The target was an AraC family transcriptional regulator from Streptomyces.

Target sequence: MSTARALPWSVRDCAGHLGVSVSHLNEAVKAAMGRTPGELLRQARVHEAKRLLACTDLTVRQVADRVGFGDPAYFCRFFRRETGATPGDFRRGGGDIHHDHRIASIAPPGPAT

Starting binder sequence: MFSLLKKLKDSSDLYKLSMFAELAVAVIVHAVKNIKSPEEREKKIDERIDRFVKKAKEEFPDISDEDIEEVAKEVKKTVKDLLKKQ

Modelled complex:
């Protein structure tokens, strides 16, 4: 069961642990890496979700809850945006992104989009 | 193997530590990039690494000291590599 306090992946929490303001953390991460703390936190959530999908039998709903999403549908959309695959597809692929060759009768020309 | 998977299932703190370490790299580089003396810069890096280790031990009590120290070594190495690119 999710708790409102238990979003363990907040930029504010990280800034507090590092002894800096959120504004300072934003500036430091952008200056050093060209990225935001939010981007790094998203990567951490995706990485943990991938681990849970590959290494446990938790349902997609349970994985979403464990990585701080209250809505499994939003988690699935987020996961696909970040990885290119749904959580279910990722689990079936053994933790890697692979072609789904179930139907391959139509060979499109190179990428159209 | 099964015991390792069970441990990983119960210990999401390793991912938080890894993300915390990446943020620490950024903060340390930013804090020391304006220090002109290489000797003073190295000293400040070590002070910040010590702070990171202390905080990590406080926030991640289930992670071994060995793992925290290994992460801290990677943080220091990454900081120094980033400073060399400047």
């Amino acid at each position: 069961m999710s708790t409102a306090r238990a979003l363990p992946w907040s930029v504010r929490d990280c800034a507090g642990h590092l002894g800096v303001s959120v504004s300072h953390l934003n500036e430091a991460v952008k200056a050093a890496m060209g990225r935001t703390p939010g981007e790094l936190l998203r990567q951490a959530r995706v990485h943990e979700a991938k681990r849970l999908l590959a290494c446990t039998d938790l349902t997609v709903r349970q994985v979403a809850d464990r990585v701080g999403f209250g809505d499994p549908a939003y988690f699935c959309r987020f996961f696909r945006r970040e990885t290119g695959a749904t959580p279910g597809d990722f689990r079936r692929g053994g933790g890697d992104i692979h072609h789904d060759h179930r139907i391959a009768s139509i060979a499109p020309p190179g990428p159209a989009t | 193997m099964f015991s390792l998977l069970k441990k990983l299932k119960d210990s999401s703190d390793l991912y938080k530590l890894s993300m915390f370490a990446e943020l620490a790299v950024a903060v340390i580089v930013h804090a020391v990039k304006n220090i002109k003396s290489p000797e003073e810069r190295e000293k400040k890096i070590d002070e910040r690494i010590d702070r990171f280790v202390k905080k990590a031990k406080e926030e991640f009590p289930d992670i071994s000291d060995e793992d925290i120290e290994e992460v801290a070594k990677e943080v220091k190495k990454t900081v120094k590599d980033l400073l060399k690119k400047q």

All structures and binding effects described here were predicted by computation, and none were measured.

The variant S11K/E22V/K55N was predicted to destabilize the complex greatly. On the binder's first helix, Val22 packed against target Met33, which Glu22 had only grazed, while position 11 had no steady contact with either side chain. On the second helix, Asn55 traded the lysine's packing on target His17 for a hydrogen bond to that residue's backbone. The binder also shifted on the target, so the loss could not be assigned to one mutation. The starting sequence remained the working design.

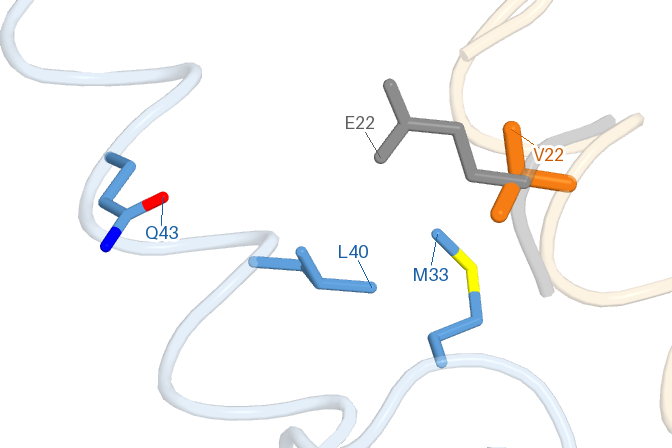
E22V near target Met33, Leu40 and Gln43, with the old side chain in gray, the new one in orange and target residues in blue. Throughout, dashed lines are the polar contacts of just the one model drawn; only those that persist from model to model count as bonds in the text.

For L8V/Y15V/A26V, the prediction was a strongly destabilized complex with no reliable binding pose. In the working design, binder Tyr15 lay against target His47 and Glu48, Ala26 against target Val29, and Leu8 had no steady partner. Valine may have been too short at 15 or too bulky at 26, and its branched side chain is generally unfavorable in helices. The variant was dropped.

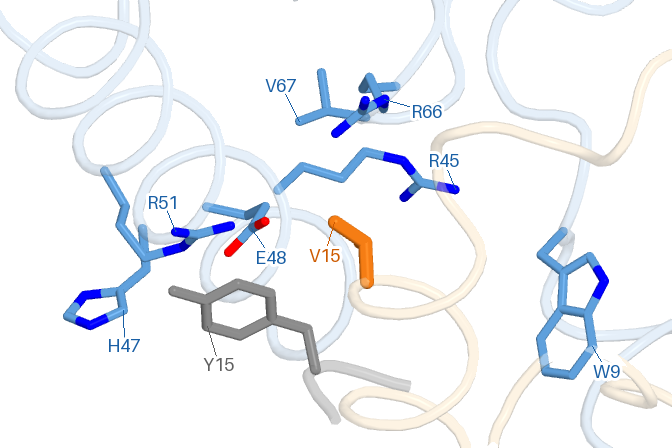
Y15V with target Trp9, His47, Glu48 and Arg66 among the residues shown.

Y15L/L23M/K55H was also predicted to destabilize the complex and was set aside. Binder Leu15 kept the tyrosine's partners, but His55 only brushed target His17. At binder position 23, leucine had packed on target Cys14, Pro37 and Leu40, and methionine additionally reached Leu25, Val29 and Leu41. That wider hydrophobic contact did not yield a net gain, perhaps because of the flexibility of methionine or the other two mutations.

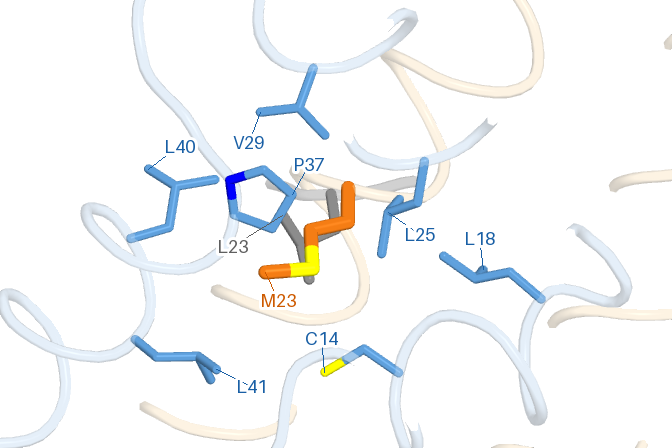
L23M among target Cys14, Leu25, Val29, Pro37, Leu40 and Leu41.

A large predicted destabilization followed L5D/L8F/A26R, which was discarded. The binder had no dependable pose, so new contacts could not be read. Binder Leu5 and Leu8 had made no steady target contact, although replacing them could have disturbed the binder's own fold. Arg26 put a long, charged side chain where alanine had met target Val29, a plausible mismatch in both size and polarity.

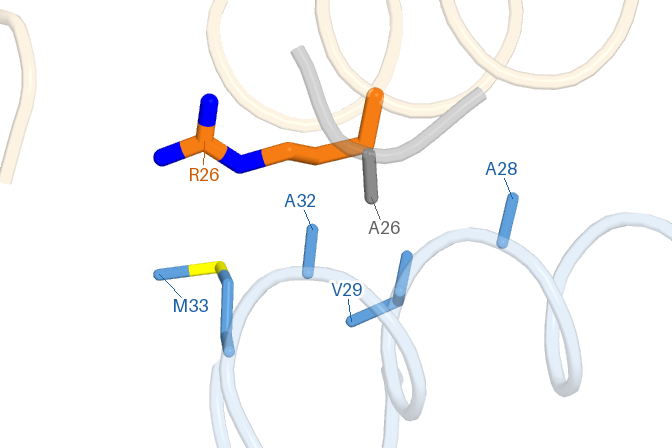
A26R beside target Ala28, Val29, Ala32 and Met33.

K16I/F20Y/E59F left the predicted stability of the complex about unchanged. Binder Ile16 kept the lysine's contact with target Trp9 and exchanged Pro8 for Leu7 and Ala44. Tyr20 lay on target His17 and Leu18 as phenylalanine had, and Phe59 kept the glutamate's contact with His17 while adding Ala4. Binder Leu23, however, lost target Pro37. Gains and losses may have cancelled, and the working design stayed as it was.

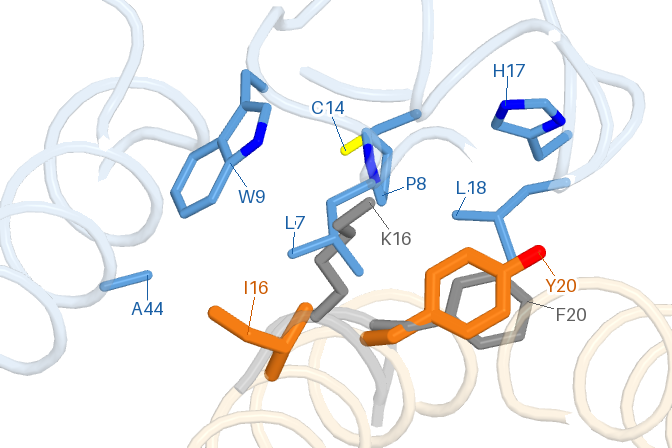
K16I and F20Y with target Leu7, Pro8, Trp9, His17, Leu18 and Ala44.

With F20M/E22I/H30Y, the complex was predicted to be destabilized. Binder Met20 retained target His17 and Leu18, and Ile22 packed on target Met33, which glutamate had scarcely reached. Binder His30 had rested on target Glu27 and Ala28, whereas Tyr30 also covered His24 and Ala31 and hydrogen-bonded to Glu27. Binder Glu59 gained a hydrogen bond to His17 too. These contacts did not explain the loss, though the binder had again moved on the target. None of the mutations was kept.

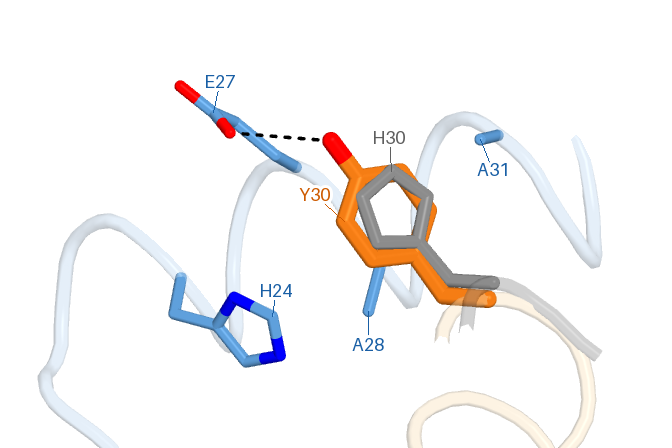
H30Y next to target His24, Glu27, Ala28 and Ala31.

The single mutation Y15W was predicted to stabilize the complex. Where binder Tyr15 had touched target His47 and Glu48, tryptophan left His47 and lay across Ala44, Arg45, Glu48 and Val67. The larger indole ring probably covered this patch better, since it can pack against both small hydrophobic residues and the aliphatic stems of charged ones. This variant became the working design.

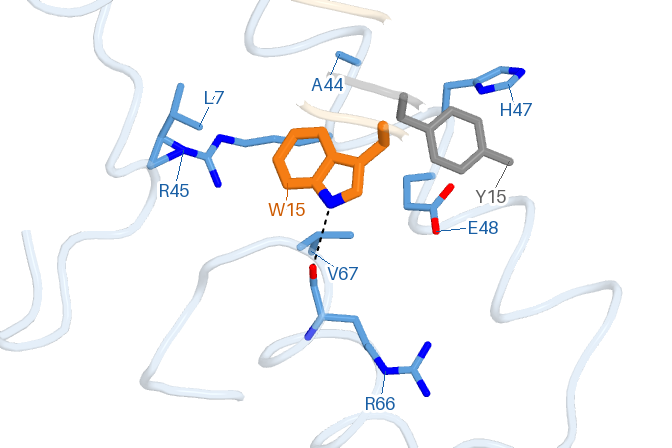
Y15W with target Ala44, Arg45, His47, Glu48 and Val67.

Adding M19L/F20L/E59Q gave a further predicted stabilization. Binder Leu19 kept the methionine's contacts with target Leu41 and Ala44 and added Leu40. Leu20 stayed on target Trp9 and His17 but exchanged Leu18 for Cys14, and neighboring binder Leu23 picked up target Leu18 and Leu25. Gln59 retained His17 while losing the glutamate's contact with Trp9. Elsewhere, binder Arg48 lost a hydrogen bond to the Leu18 backbone, Arg51 its packing on Leu18, and Phe60 its packing on Trp9. A better fit of the first helix may have outweighed these losses, and all three mutations were carried forward.

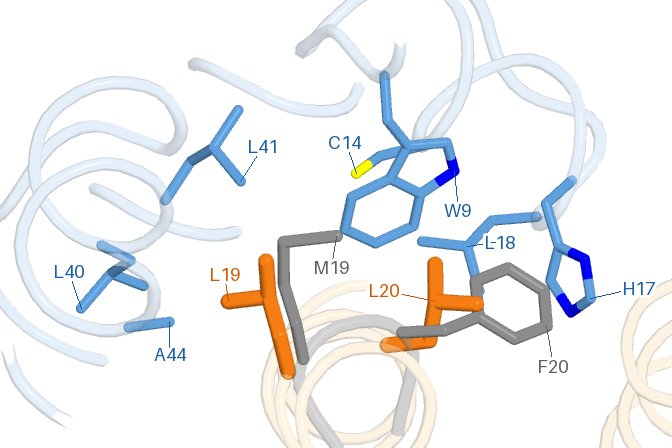
M19L and F20L facing target Trp9, Cys14, His17, Leu18, Leu40, Leu41 and Ala44.

W15F/E22Y/F60W was predicted to destabilize the complex severely and was not adopted. In the updated working design, binder Trp15 also touched target Trp9 and hydrogen-bonded to the backbone of Arg66. Phenylalanine, which is smaller and has no ring NH, kept only Ala44 and Glu48. Tyr22 packed on target Met33 and Leu40, while Trp60, in a binder loop, lost the phenylalanine's faint contact with target His17. The pose moved, and binder Leu19, Leu23 and Lys55 let go of target Leu40, Leu18 and His17, respectively. Losing the indole was a likely contributor.

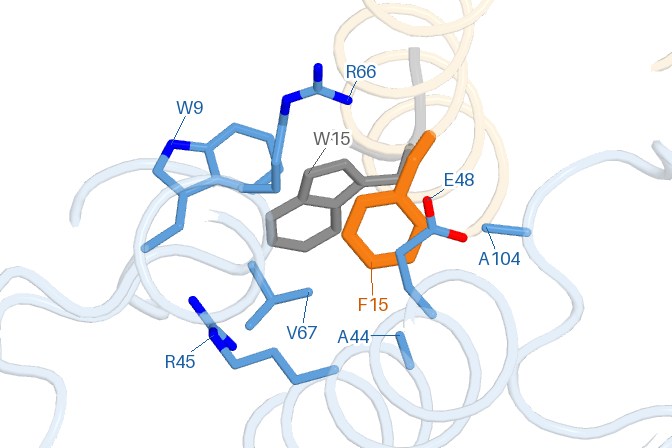
W15F with target Trp9, Ala44, Arg45, Glu48, Arg66 and Val67.

K7M had essentially no predicted effect on the stability of the complex. Neither lysine nor methionine at this position on the binder's first helix made steady contact with the target, so the added hydrophobicity apparently had nothing to act on. Lys7 was retained.

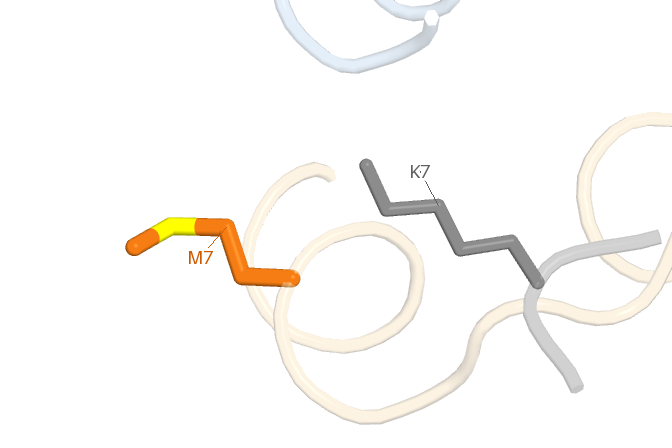
K7M with the old binder laid onto the new pose and no target residue near enough to be drawn.

The combination W15Y/E22D/L23F was predicted to destabilize the complex. Binder Tyr15 touched only target Ala44 and His47, giving up most of the tryptophan's patch and its hydrogen bond. Asp22 grazed target Met33 just as glutamate had. Phe23 lost target Leu18 but added Val29, Leu40 and Leu41. The binder shifted, with Leu19 leaving target Leu40 and Ala44 and Leu20 leaving Trp9. The bulkier ring at 23 may have displaced its neighbors, but the return to tyrosine at 15 could have explained the loss by itself. The variant was rejected.

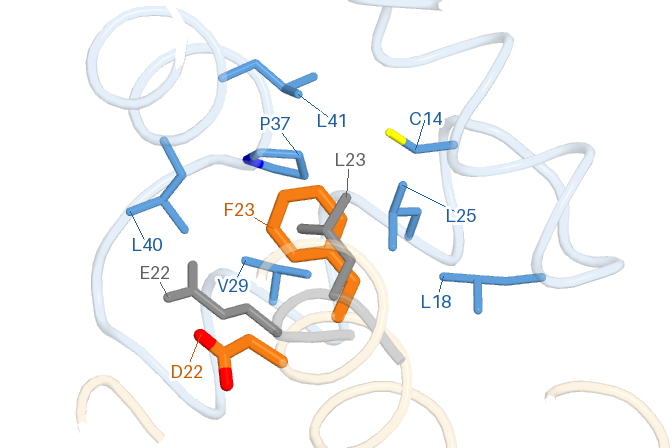
L23F and E22D near target Cys14, Leu18, Leu25, Val29, Pro37, Leu40 and Leu41.

On its own, K16W caused a large predicted destabilization of the complex. Binder Lys16 had packed on target Trp9, whereas tryptophan lay against Leu7, Pro8, Ala44 and Arg45, the latter two also being partners of binder Trp15. The pose changed, Trp15 lost its hydrogen bond to the target Arg66 backbone, and binder Leu20 lost Trp9. Since isoleucine had been tolerated here in an earlier combination, bulk seemed a likelier cause than loss of charge. Lys16 stayed.

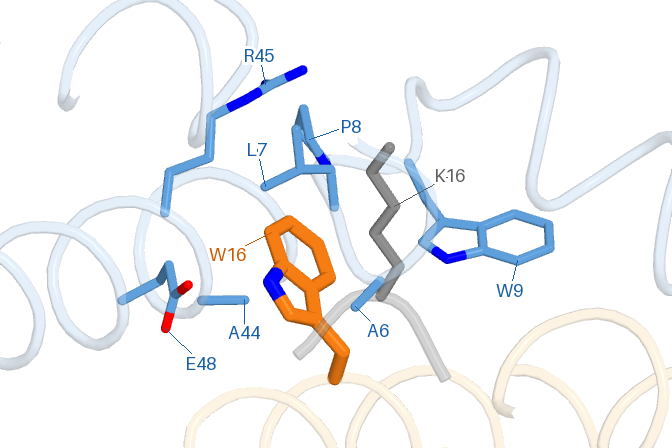
K16W with target Leu7, Pro8, Trp9, Ala44 and Arg45.

Predicted stability was much the same after K7P/S12A/R51K. Binder position 7 still had no steady target contact, and Ala12 packed on target Arg66 as serine had. On the second helix, Arg51 had skimmed target Leu18 and Gly19, and lysine skimmed only Gly19. Binder Glu22 settled against target Met33. These peripheral changes seemed to matter little, and the working design was unchanged.

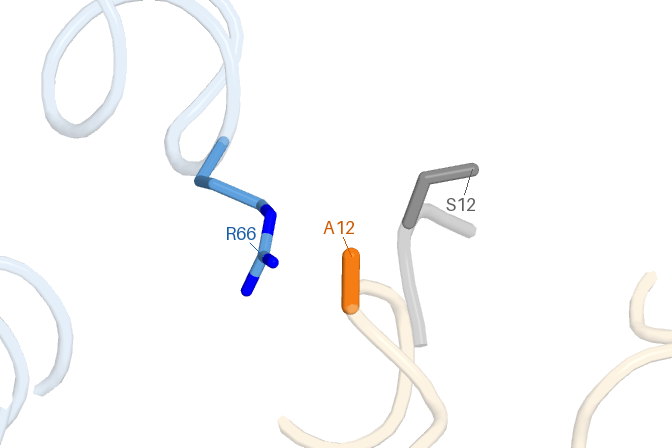
S12A beside target Arg66.

L20F/F52L/A56Q was predicted to destabilize the complex and went no further. Binder Phe20 kept target Trp9 and His17 but took Leu18 in place of Cys14, reversing the earlier exchange. On the second helix, Leu52 touched target Leu18 as lightly as phenylalanine had, and Gln56 lost the alanine's marginal contact with His17. The result was consistent with leucine fitting better at 20, although altered packing between the binder's helices could also have contributed.

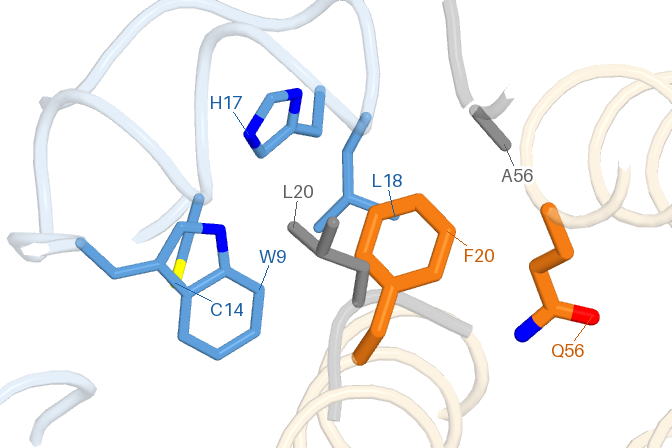
L20F and A56Q with target Trp9, Cys14, His17 and Leu18.

For A26G/H30Y/K55R, the prediction was a stabilized complex. Binder Gly26 replaced the alanine's packing on target Val29 with glancing contacts to Ala28, Val29, Ala32 and Met33. Tyr30 extended the histidine's contact with target Ala28 to His24, Glu27 and Ala31, and hydrogen-bonded to Glu27. Arg55 packed on target Leu18, where lysine had used His17. Binder Leu20 and Phe52 also gained packing on Leu18, and Leu23 on target Val29. Removing the methyl group at 26 may have let the helix sit closer. Tyr30 had made the same contacts in a variant that fared worse, so it could not be credited alone. All three mutations entered the working design.

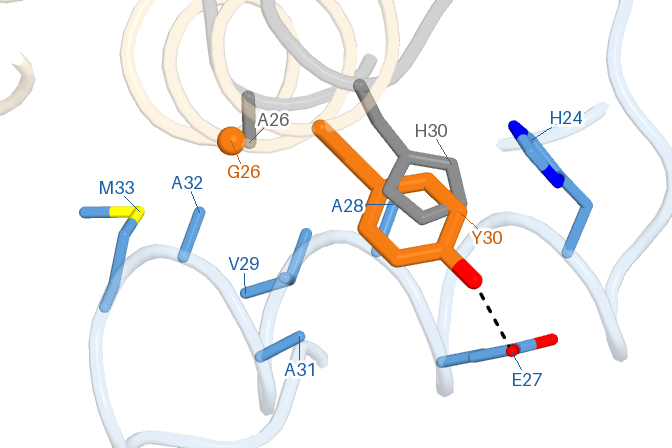
H30Y and A26G along target His24, Glu27, Ala28, Val29, Ala31, Ala32 and Met33.

L19N/L20V/Q59R was predicted to destabilize the complex and was not kept. Binder Leu19 had been packed among target Trp9, Cys14, Leu40, Leu41 and Ala44, and asparagine held only Leu41. Val20 kept the leucine's partners and added Trp9. Arg59 still packed on target His17 but lacked the hydrogen bonds that Gln59 now made to its side chain and backbone. Binder Phe60 gained His17, while Phe52 lost target Leu18. A polar residue in a hydrophobic site and the missing hydrogen bonds were both plausible causes.

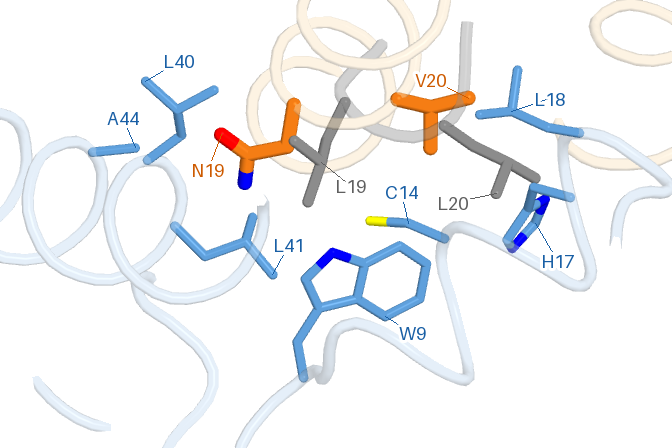
L20V and L19N with target Trp9, Cys14, His17, Leu18, Leu40, Leu41 and Ala44.

The best design overall was Y15W/M19L/F20L/A26G/H30Y/K55R/E59Q, which was predicted to form a far more stable complex than the starting binder, with a confidently modelled interface.

Final binder sequence: MFSLLKKLKDSSDLWKLSLLAELAVGVIVYAVKNIKSPEEREKKIDERIDRFVKRAKEQFPDISDEDIEEVAKEVKKTVKDLLKKQ

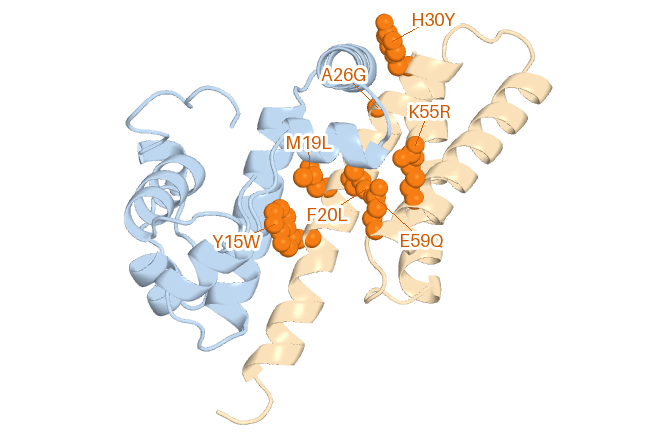
The final complex, with the target in pale blue, the binder in pale orange and the side chains that differ from the start as orange spheres.

The predictions favored a binder whose first helix presented a largely hydrophobic face to the target. Tryptophan at binder position 15, over target Ala44, Arg45, Glu48 and Val67, was the only gain isolated by a single mutation. Leucines at 19, 20 and 23 carried the center, covering target Trp9, Cys14, Leu18, Leu25, Val29, Pro37, Leu40 and Leu41 between them. Further along, the favored combination was glycine at 26 with tyrosine at 30, the latter bonding to target Glu27. On the second helix, Phe52 and Arg55 packed on target Leu18 and Gln59 hydrogen-bonded to His17, while Phe60 in the following loop rested on target Trp9.

The clearest thing to avoid, according to the predictions, was tryptophan at binder position 16. With less certainty, because the mutations came in groups, they also disfavored smaller side chains at 15, a polar residue at 19, methionine or phenylalanine at 23, and valine or arginine at 26. Every variant that replaced binder Glu22 shifted the pose and lost predicted stability. Added contacts were not enough in themselves, and often came with a predicted loss when the binder was displaced from its pose.